# Designing a minibinder for a viral acetyltransferase

An asparagine near the end of a helix is the most distinctive residue at this site, offering hydrogen bonds through both its side chain and its backbone. It belongs to the target, a putative acetyltransferase from a viral metagenome. All structures and binding effects described here are computed, and none has been checked by experiment.

Target sequence: MEIRKAEIDDIPFLAKLGRKFHEDAGFSPIQSYDEMGFQESLMNIVDNPLAILITMWEEEAFVGALSGGLFPNFFAPSETIAQSGFLCVMPEFRKSQAAKDLTGIFEKWAENMGASIVTYFGNTQSLINKFRKRGFKKTDTVMSLRIKE

Starting binder, a 71-residue minibinder: RERAERYLKSLSEGFEKLTEKRLKRGEEIAASGDASAFVFVENLEEYKALVAAAAEVERAYVERLRKILLG

Predicted structure:
Amino acid sequence: MEIRKAEIDDIPFLAKLGRKFHEDAGFSPIQSYDEMGFQESLMNIVDNPLAILITMWEEEAFVGALSGGLFPNFFAPSETIAQSGFLCVMPEFRKSQAAKDLTGIFEKWAENMGASIVTYFGNTQSLINKFRKRGFKKTDTVMSLRIKE
Amino acid sequence: RERAERYLKSLSEGFEKLTEKRLKRGEEIAASGDASAFVFVENLEEYKALVAAAAEVERAYVERLRKILLG
Repeated sequence: MEIRKAEIDDIPFLAKLGRKFHEDAGFSPIQSYDEMGFQESLMNIVDNPLAILITMWEEEAFVGALSGGLFPNFFAPSETIAQSGFLCVMPEFRKSQAAKDLTGIFEKWAENMGASIVTYFGNTQSLINKFRKRGFKKTDTVMSLRIKE
Repeated sequence: RERAERYLKSLSEGFEKLTEKRLKRGEEIAASGDASAFVFVENLEEYKALVAAAAEVERAYVERLRKILLG
């Protein structure tokens, strides 16, 4: 398996997978999905040194991806938080080490870039359980309401 | 109010210290001899270029925020 940064040529492929990510995460009742807009978001990540888009491949087969970025802590601006945007692993690779490897690389990049906190928005119970075993703490519950159609 | 100036100054100083921390980390990795610890860059020179690019984005962010908050 190979882990690398996304290249520009990967982005149309990743953008097509975005609808599945959006639906699997349960966002579709509340948040809109726009494939071209998502593609632009991914392009901006690739060019941003404070962000990263990591892909994982087994030969020619896509295994999974993780995006994230660096943000100052609003309550203590000298502290830096590394926050994931999305984390996905294709169904046929979910019993593998893919999520552990993707998050491990993200966390090492975050450490090099001076982050003191790593935050994931876990969407599946399996990922939440794995994070808890690694010592992560649940810090927030996200509540959403659509106020404009 | 002048509290916005203090916040912006604190944020700017934080980013400057972060740049120093990143550069120090790069020197430590180089001294270790384990180039894989740079993560997706091959050597200290490329790592420093990444740190410089990050610093420029952070500086631009502070200037944009200053214009919004202070006109």

The binder meets the site with two helices and the loop between them. Its Arg25, Ala37 and Tyr47 all hydrogen-bond to that asparagine, target Asn112. Each design mutates the current lead, initially the starting binder, and is compared with it.

## G14A

Binder Gly14, in helix 1, has no steady contact with the target. What does adding a methyl group do?

Predicted affinity stays about the same, and Gly14 is kept. Ala14 rests against target Ser78, while binder Leu11 loses contact with target Pro72. The gain and loss may offset each other.

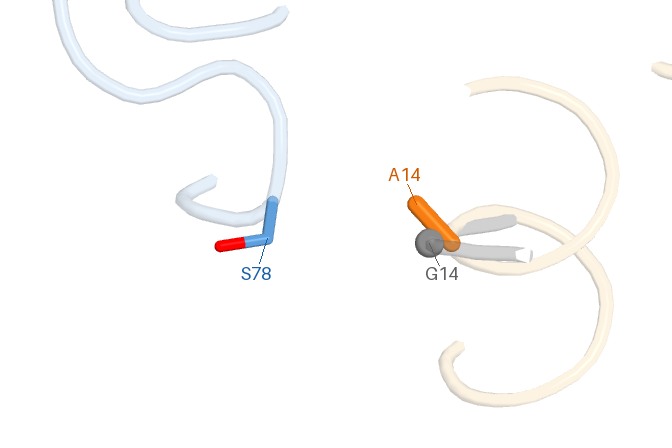
G14A near target Ser78, with the old side chain in gray, the new one in orange and target residues in blue. Throughout, dashed lines are the polar contacts of just the one model drawn; only those that persist from model to model count as bonds in the text.

## Y47F

In helix 2, binder Tyr47 hydrogen-bonds to the backbone of target Asn112. What happens without its hydroxyl?

Predicted affinity increases, making this design the current lead. Phe47 packs against Asn112 instead. Binder Lys21 gains a hydrogen bond to the backbone of target Gly114, and binder Leu50 reaches target Met113, though binder Val39 leaves target Trp109. A plain ring probably settles better here, and the hydroxyl's bond may not have repaid the cost of shedding water.

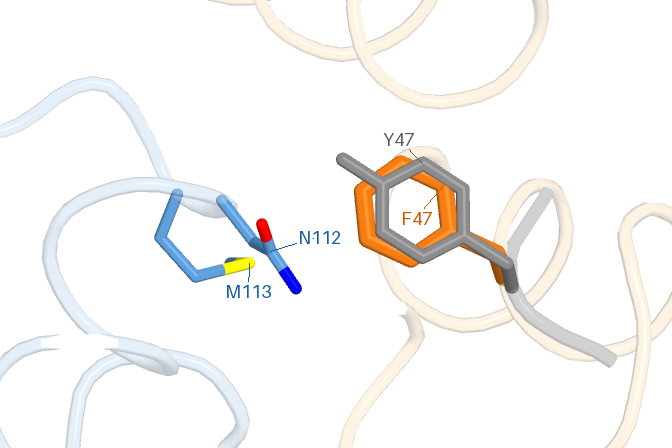
Y47F beside target Asn112 and Met113.

## R22Y

Binder Arg22, in helix 1, lies against target Met113 and hydrogen-bonds to its backbone. How does tyrosine fare in its place?

Predicted affinity decreases sharply, and Arg22 stays. The model finds no reliable binding arrangement, so the new contacts are unknown. Backbone carbonyls at the end of a helix welcome positively charged donors, and a rigid, neutral tyrosine probably cannot match arginine's reach or charge.

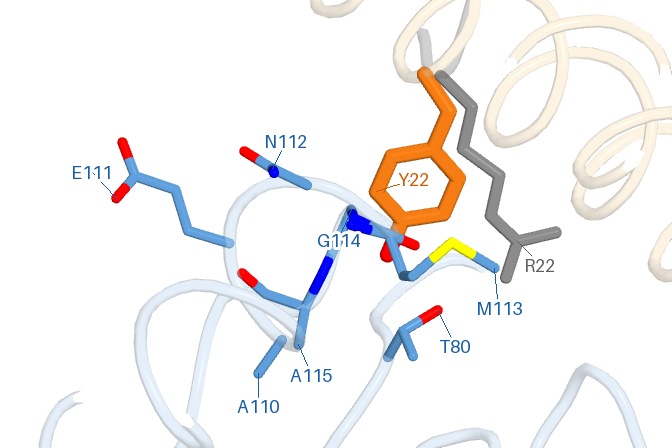
R22Y laid onto the earlier design's pose, near target Thr80 and the stretch from Ala110 to Ala115.

## L18F

Binder Leu18, in helix 1, sits against target Gly114. What follows from swapping it for a larger, aromatic side chain?

The result is a decrease in predicted affinity, so the mutation is dropped. Phe18 contacts target Ser78, Glu79 and Thr80 instead of Gly114, and binder Tyr7 loses target Pro77. The ring may be too bulky for the space beside the glycine, ending up among polar residues that suit it less.

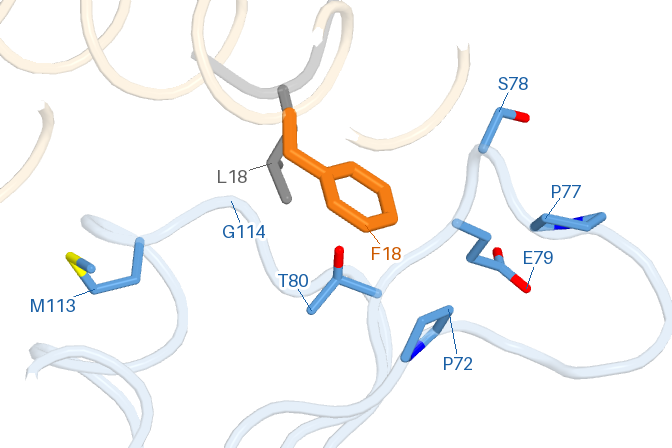
L18F among target Ser78, Glu79, Thr80 and Gly114.

## A37L

Ala37, in the binder's connecting loop, hydrogen-bonds through its backbone to target Asn112. Does a longer side chain make a difference?

Predicted affinity is essentially unchanged, and alanine remains. Leu37 makes the same backbone bond and adds no contact, which suggests that the side chain has little part in this interaction.

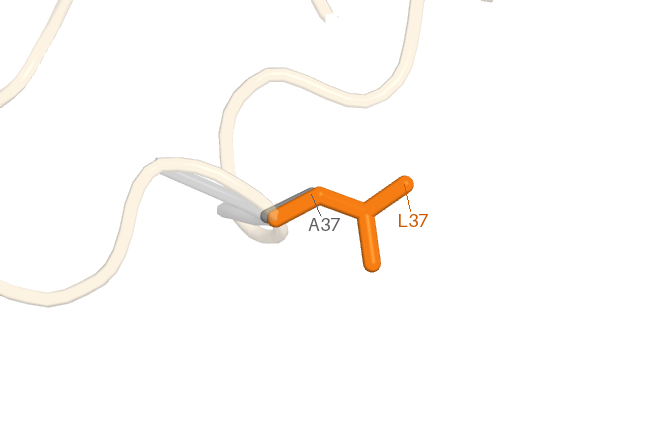
A37L, with no target residue close enough to be drawn.

## F40E

Binder Phe40, in the same loop, nestles among target Ile3, Arg4, Lys5, Ile52, Ile54 and Ile105. How does glutamate do in this mix of nonpolar and basic residues?

Predicted affinity decreases, and the current lead keeps Phe40. Glu40 forms a salt bridge with Lys5 and touches Ile52 and target Trp109, but gives up Ile3, Arg4, Ile54 and Ile105. Elsewhere, binder Val39 regains Trp109, binder Leu50 leaves target Met113, and hydrogen bonds from binder Lys21 and Phe38 disappear. The salt bridge apparently cannot make up for placing a charge in a largely hydrophobic pocket.

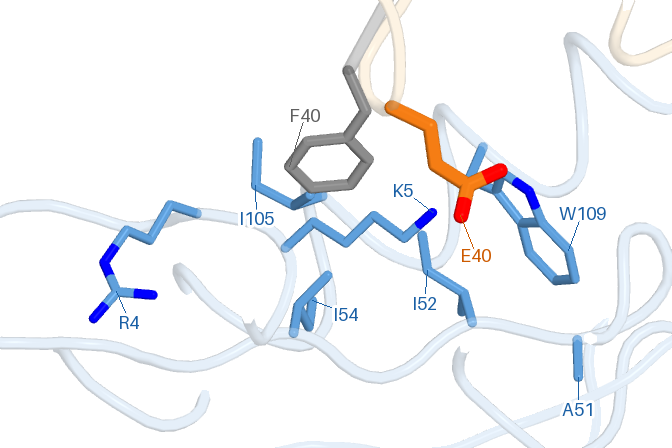
F40E near target Lys5, Ile52, Ile54, Ile105 and Trp109.

## F40L

What if binder Phe40, with its contacts to the target's isoleucines, Arg4 and Lys5, becomes leucine?

Predicted affinity holds roughly level, and Phe40 is retained. Leu40 keeps Lys5, Ile52, Ile54 and Ile105, trading Ile3 and Arg4 for target Trp109. The hydrogen bonds from binder Lys21 and Phe38 vanish here too, so their loss alone is unlikely to explain the glutamate result. The pocket seems to need hydrophobic bulk, aromatic or not.

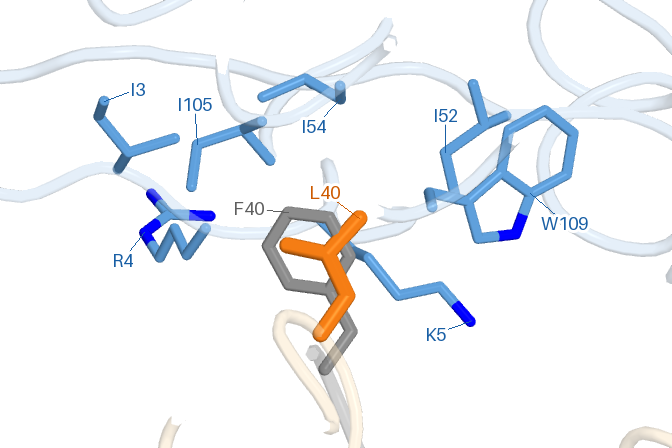
L40, from the F40L mutation, among target Lys5, Ile52, Ile54, Ile105 and Trp109.

## L18V

Binder Leu18 still rests on target Gly114. What does a shorter, branched side chain do there?

Predicted affinity increases, and L18V joins Y47F in the current lead. Val18 keeps the Gly114 contact, and binder Phe15 now packs against target Pro72. Together with the phenylalanine result, this suggests that less bulk at position 18 lets helix 1 fit the target more snugly.

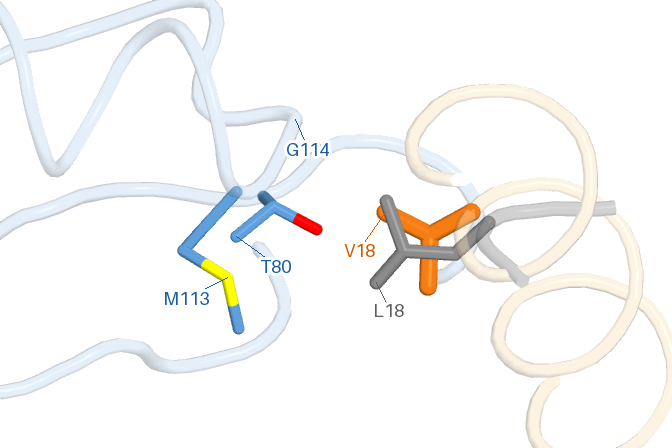
L18V near target Thr80, Met113 and Gly114.

## E58Y

Binder Glu58, in helix 2, leans on target Leu50. How does an aromatic ring fare beside that leucine?

There is a large decrease in predicted affinity, and Glu58 stays. Tyr58 still touches Leu50, but helix 1 changes partners: binder Leu11 loses target Pro72, and binder Val18 moves from target Gly114 to Ser78. The ring may nudge the whole binder out of position, although the local contact does not explain so large an effect.

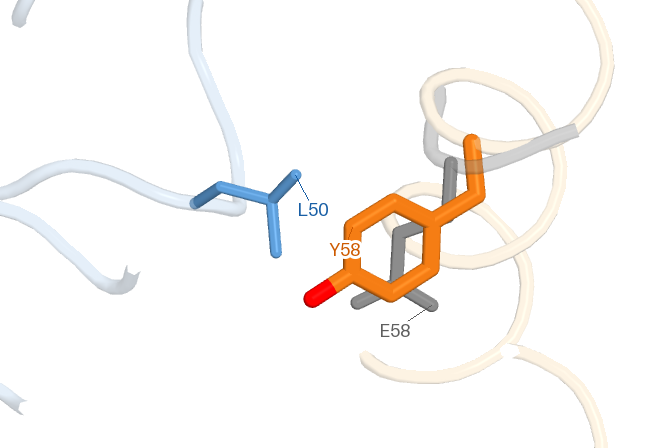
E58Y beside target Leu50.

## A37L with Val18 present

Binder Ala37 retains its backbone bond to target Asn112. What does leucine do here now that the current lead carries Val18?

Little changes in predicted affinity, so the mutation is not adopted. The backbone bond persists, and binder Val39 loses contact with target Lys108 at no evident cost.

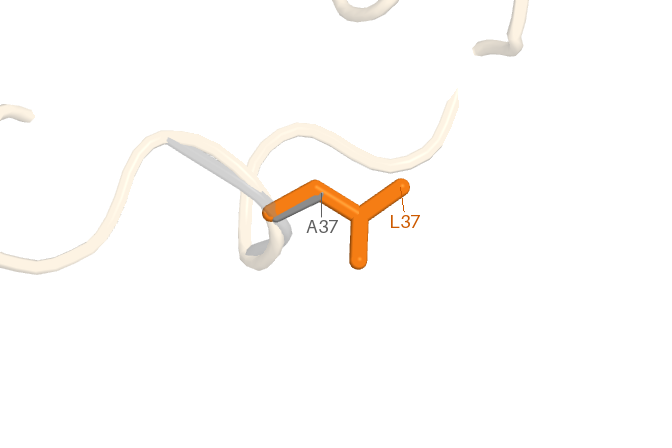
A37L in the Val18 design, with no target residue near enough to draw.

## R1S

Arg1, at the binder's N-terminus, makes no steady target contact. What is the effect of replacing it with serine?

Predicted affinity increases, and the current lead now carries R1S+L18V+Y47F. Ser1 makes no steady contact either, so the contacts do not explain the gain. Serine can cap the start of a helix, and the mutation removes a positive charge, but either explanation is conjecture.

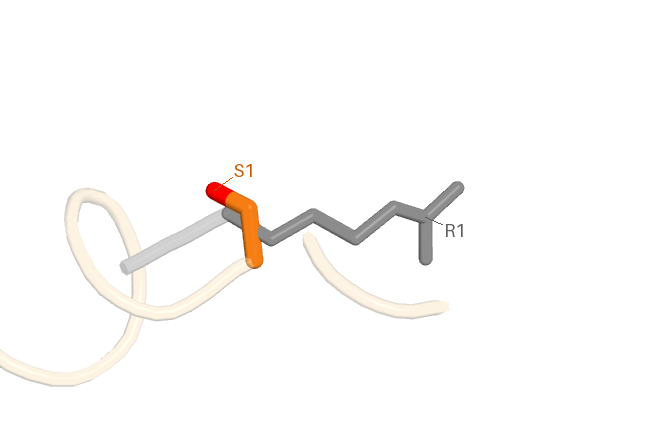
R1S, with no target residue within drawing range.

## A37L with Ser1 present

Binder Ala37 still reaches target Asn112 through its backbone. How does leucine perform once Ser1 is in place?

Once more, predicted affinity is about the same, and Ala37 stays. Leu37 preserves the bond and finds no new partner, as would be expected if backbone placement is what counts here.

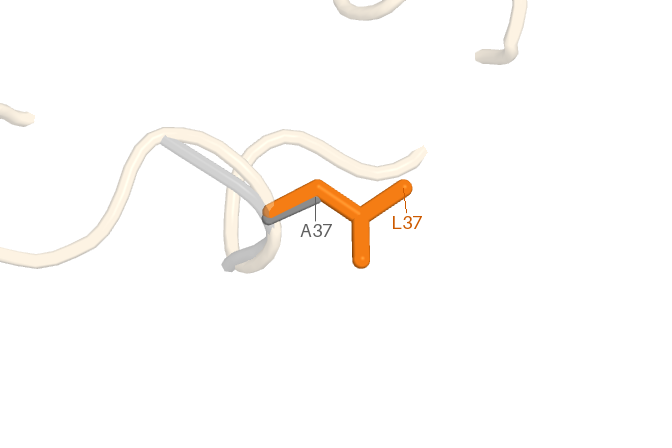
A37L in the Ser1 design, with no target residue close enough to show.

## L11G

Binder Leu11, in helix 1, packs against target Pro72. What happens when its side chain is removed?

Predicted affinity decreases, so Leu11 is kept. Gly11 has no steady target contact, binder Val39 loses target Ile105, and binder Arg25 comes close to the like-charged target Lys108. Lost packing may contribute, but the G14A design gave up the same Pro72 contact without a net penalty. Glycine's tendency to loosen helices may therefore matter too.

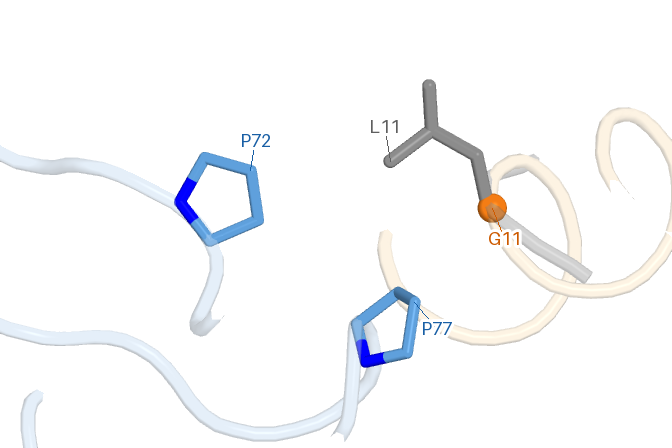
L11G near target Pro72 and Pro77.

## F47Y

Binder Phe47 lies against target Asn112. What does restoring the hydroxyl do in the current lead?

The design shows a decrease in predicted affinity, and Phe47 remains. Tyr47 recovers its hydrogen bond to the Asn112 backbone and binder Leu11 gains target Pro77, but binder Arg25 loses its salt bridge with target Glu111. Phenylalanine is thus favored in both backgrounds, perhaps because satisfying the hydroxyl compromises neighboring contacts.

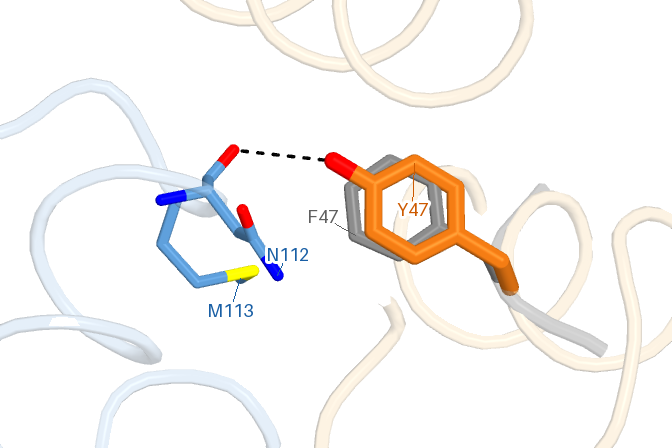
F47Y beside target Asn112 and Met113.

## K17I

Binder Lys17, in helix 1, has no steady partner on the target. What does a hydrophobic isoleucine do there?

Predicted affinity shows no clear change, and lysine stays. Ile17 only grazes target Ser78, probably burying too little surface to matter.

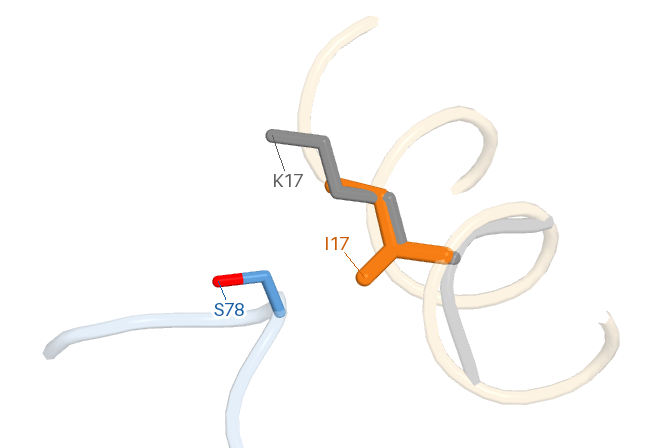
K17I near target Ser78.

## A35S

Binder Ala35, in the connecting loop, also lacks a steady target contact. What comes of giving it a hydroxyl?

Predicted affinity remains much the same, and the mutation is left out. Ser35 finds no lasting partner on the target, which likely explains the indifference.

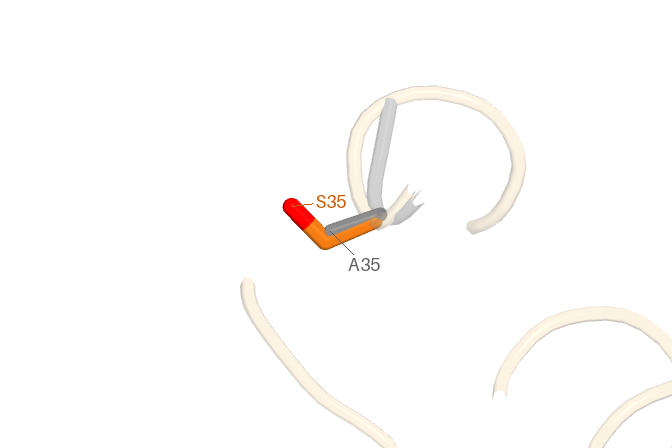
A35S, with no target residue near enough to be drawn.

## The final design

The best design overall is R1S+L18V+Y47F. Its predicted affinity shows a large increase over the starting binder, and its interface is modeled with confidence.

Final sequence: SERAERYLKSLSEGFEKVTEKRLKRGEEIAASGDASAFVFVENLEEFKALVAAAAEVERAYVERLRKILLG

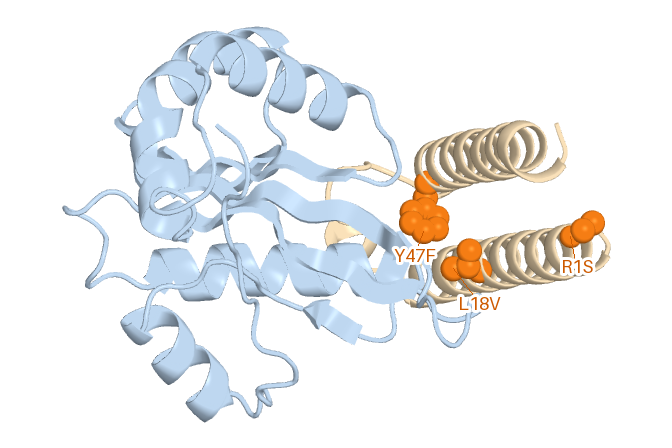
The whole final complex, with the target in pale blue, the binder in pale orange and the side chains that differ from the start as orange spheres.

## What this target wants from a binder

The predictions favor a polar network around target Glu111 to Gly114. Binder Arg22 and Lys21 hydrogen-bond to the backbones of Met113 and Gly114, Arg25 engages Glu111 and Asn112, and the backbones of Ala37 and Phe38 bond to Asn112. Among these side chains, only Arg22 and Ala37 are tested directly: the arginine appears important, while position 37 accepts alanine or leucine.

Around that network, the models favor nonpolar side chains of suitable size: phenylalanine or leucine at binder position 40 for the isoleucine pocket, phenylalanine at 47 against Asn112, a compact valine at 18 against Gly114, and leucine at 11, alongside Phe15, against Pro72. Helix 2 covers target Pro49 and Leu50, with glutamate preferred to tyrosine at binder position 58. Serine is favored over arginine at position 1 for reasons that remain unclear, and the mutations tried at 14, 17 and 35 make little difference.

The predictions argue most strongly against tyrosine at binder positions 22 and 58. They also disfavor a negative charge at 40, a bulky ring at 18, glycine at 11 and a hydroxyl on the ring at 47, even where the change brings a new salt bridge or hydrogen bond.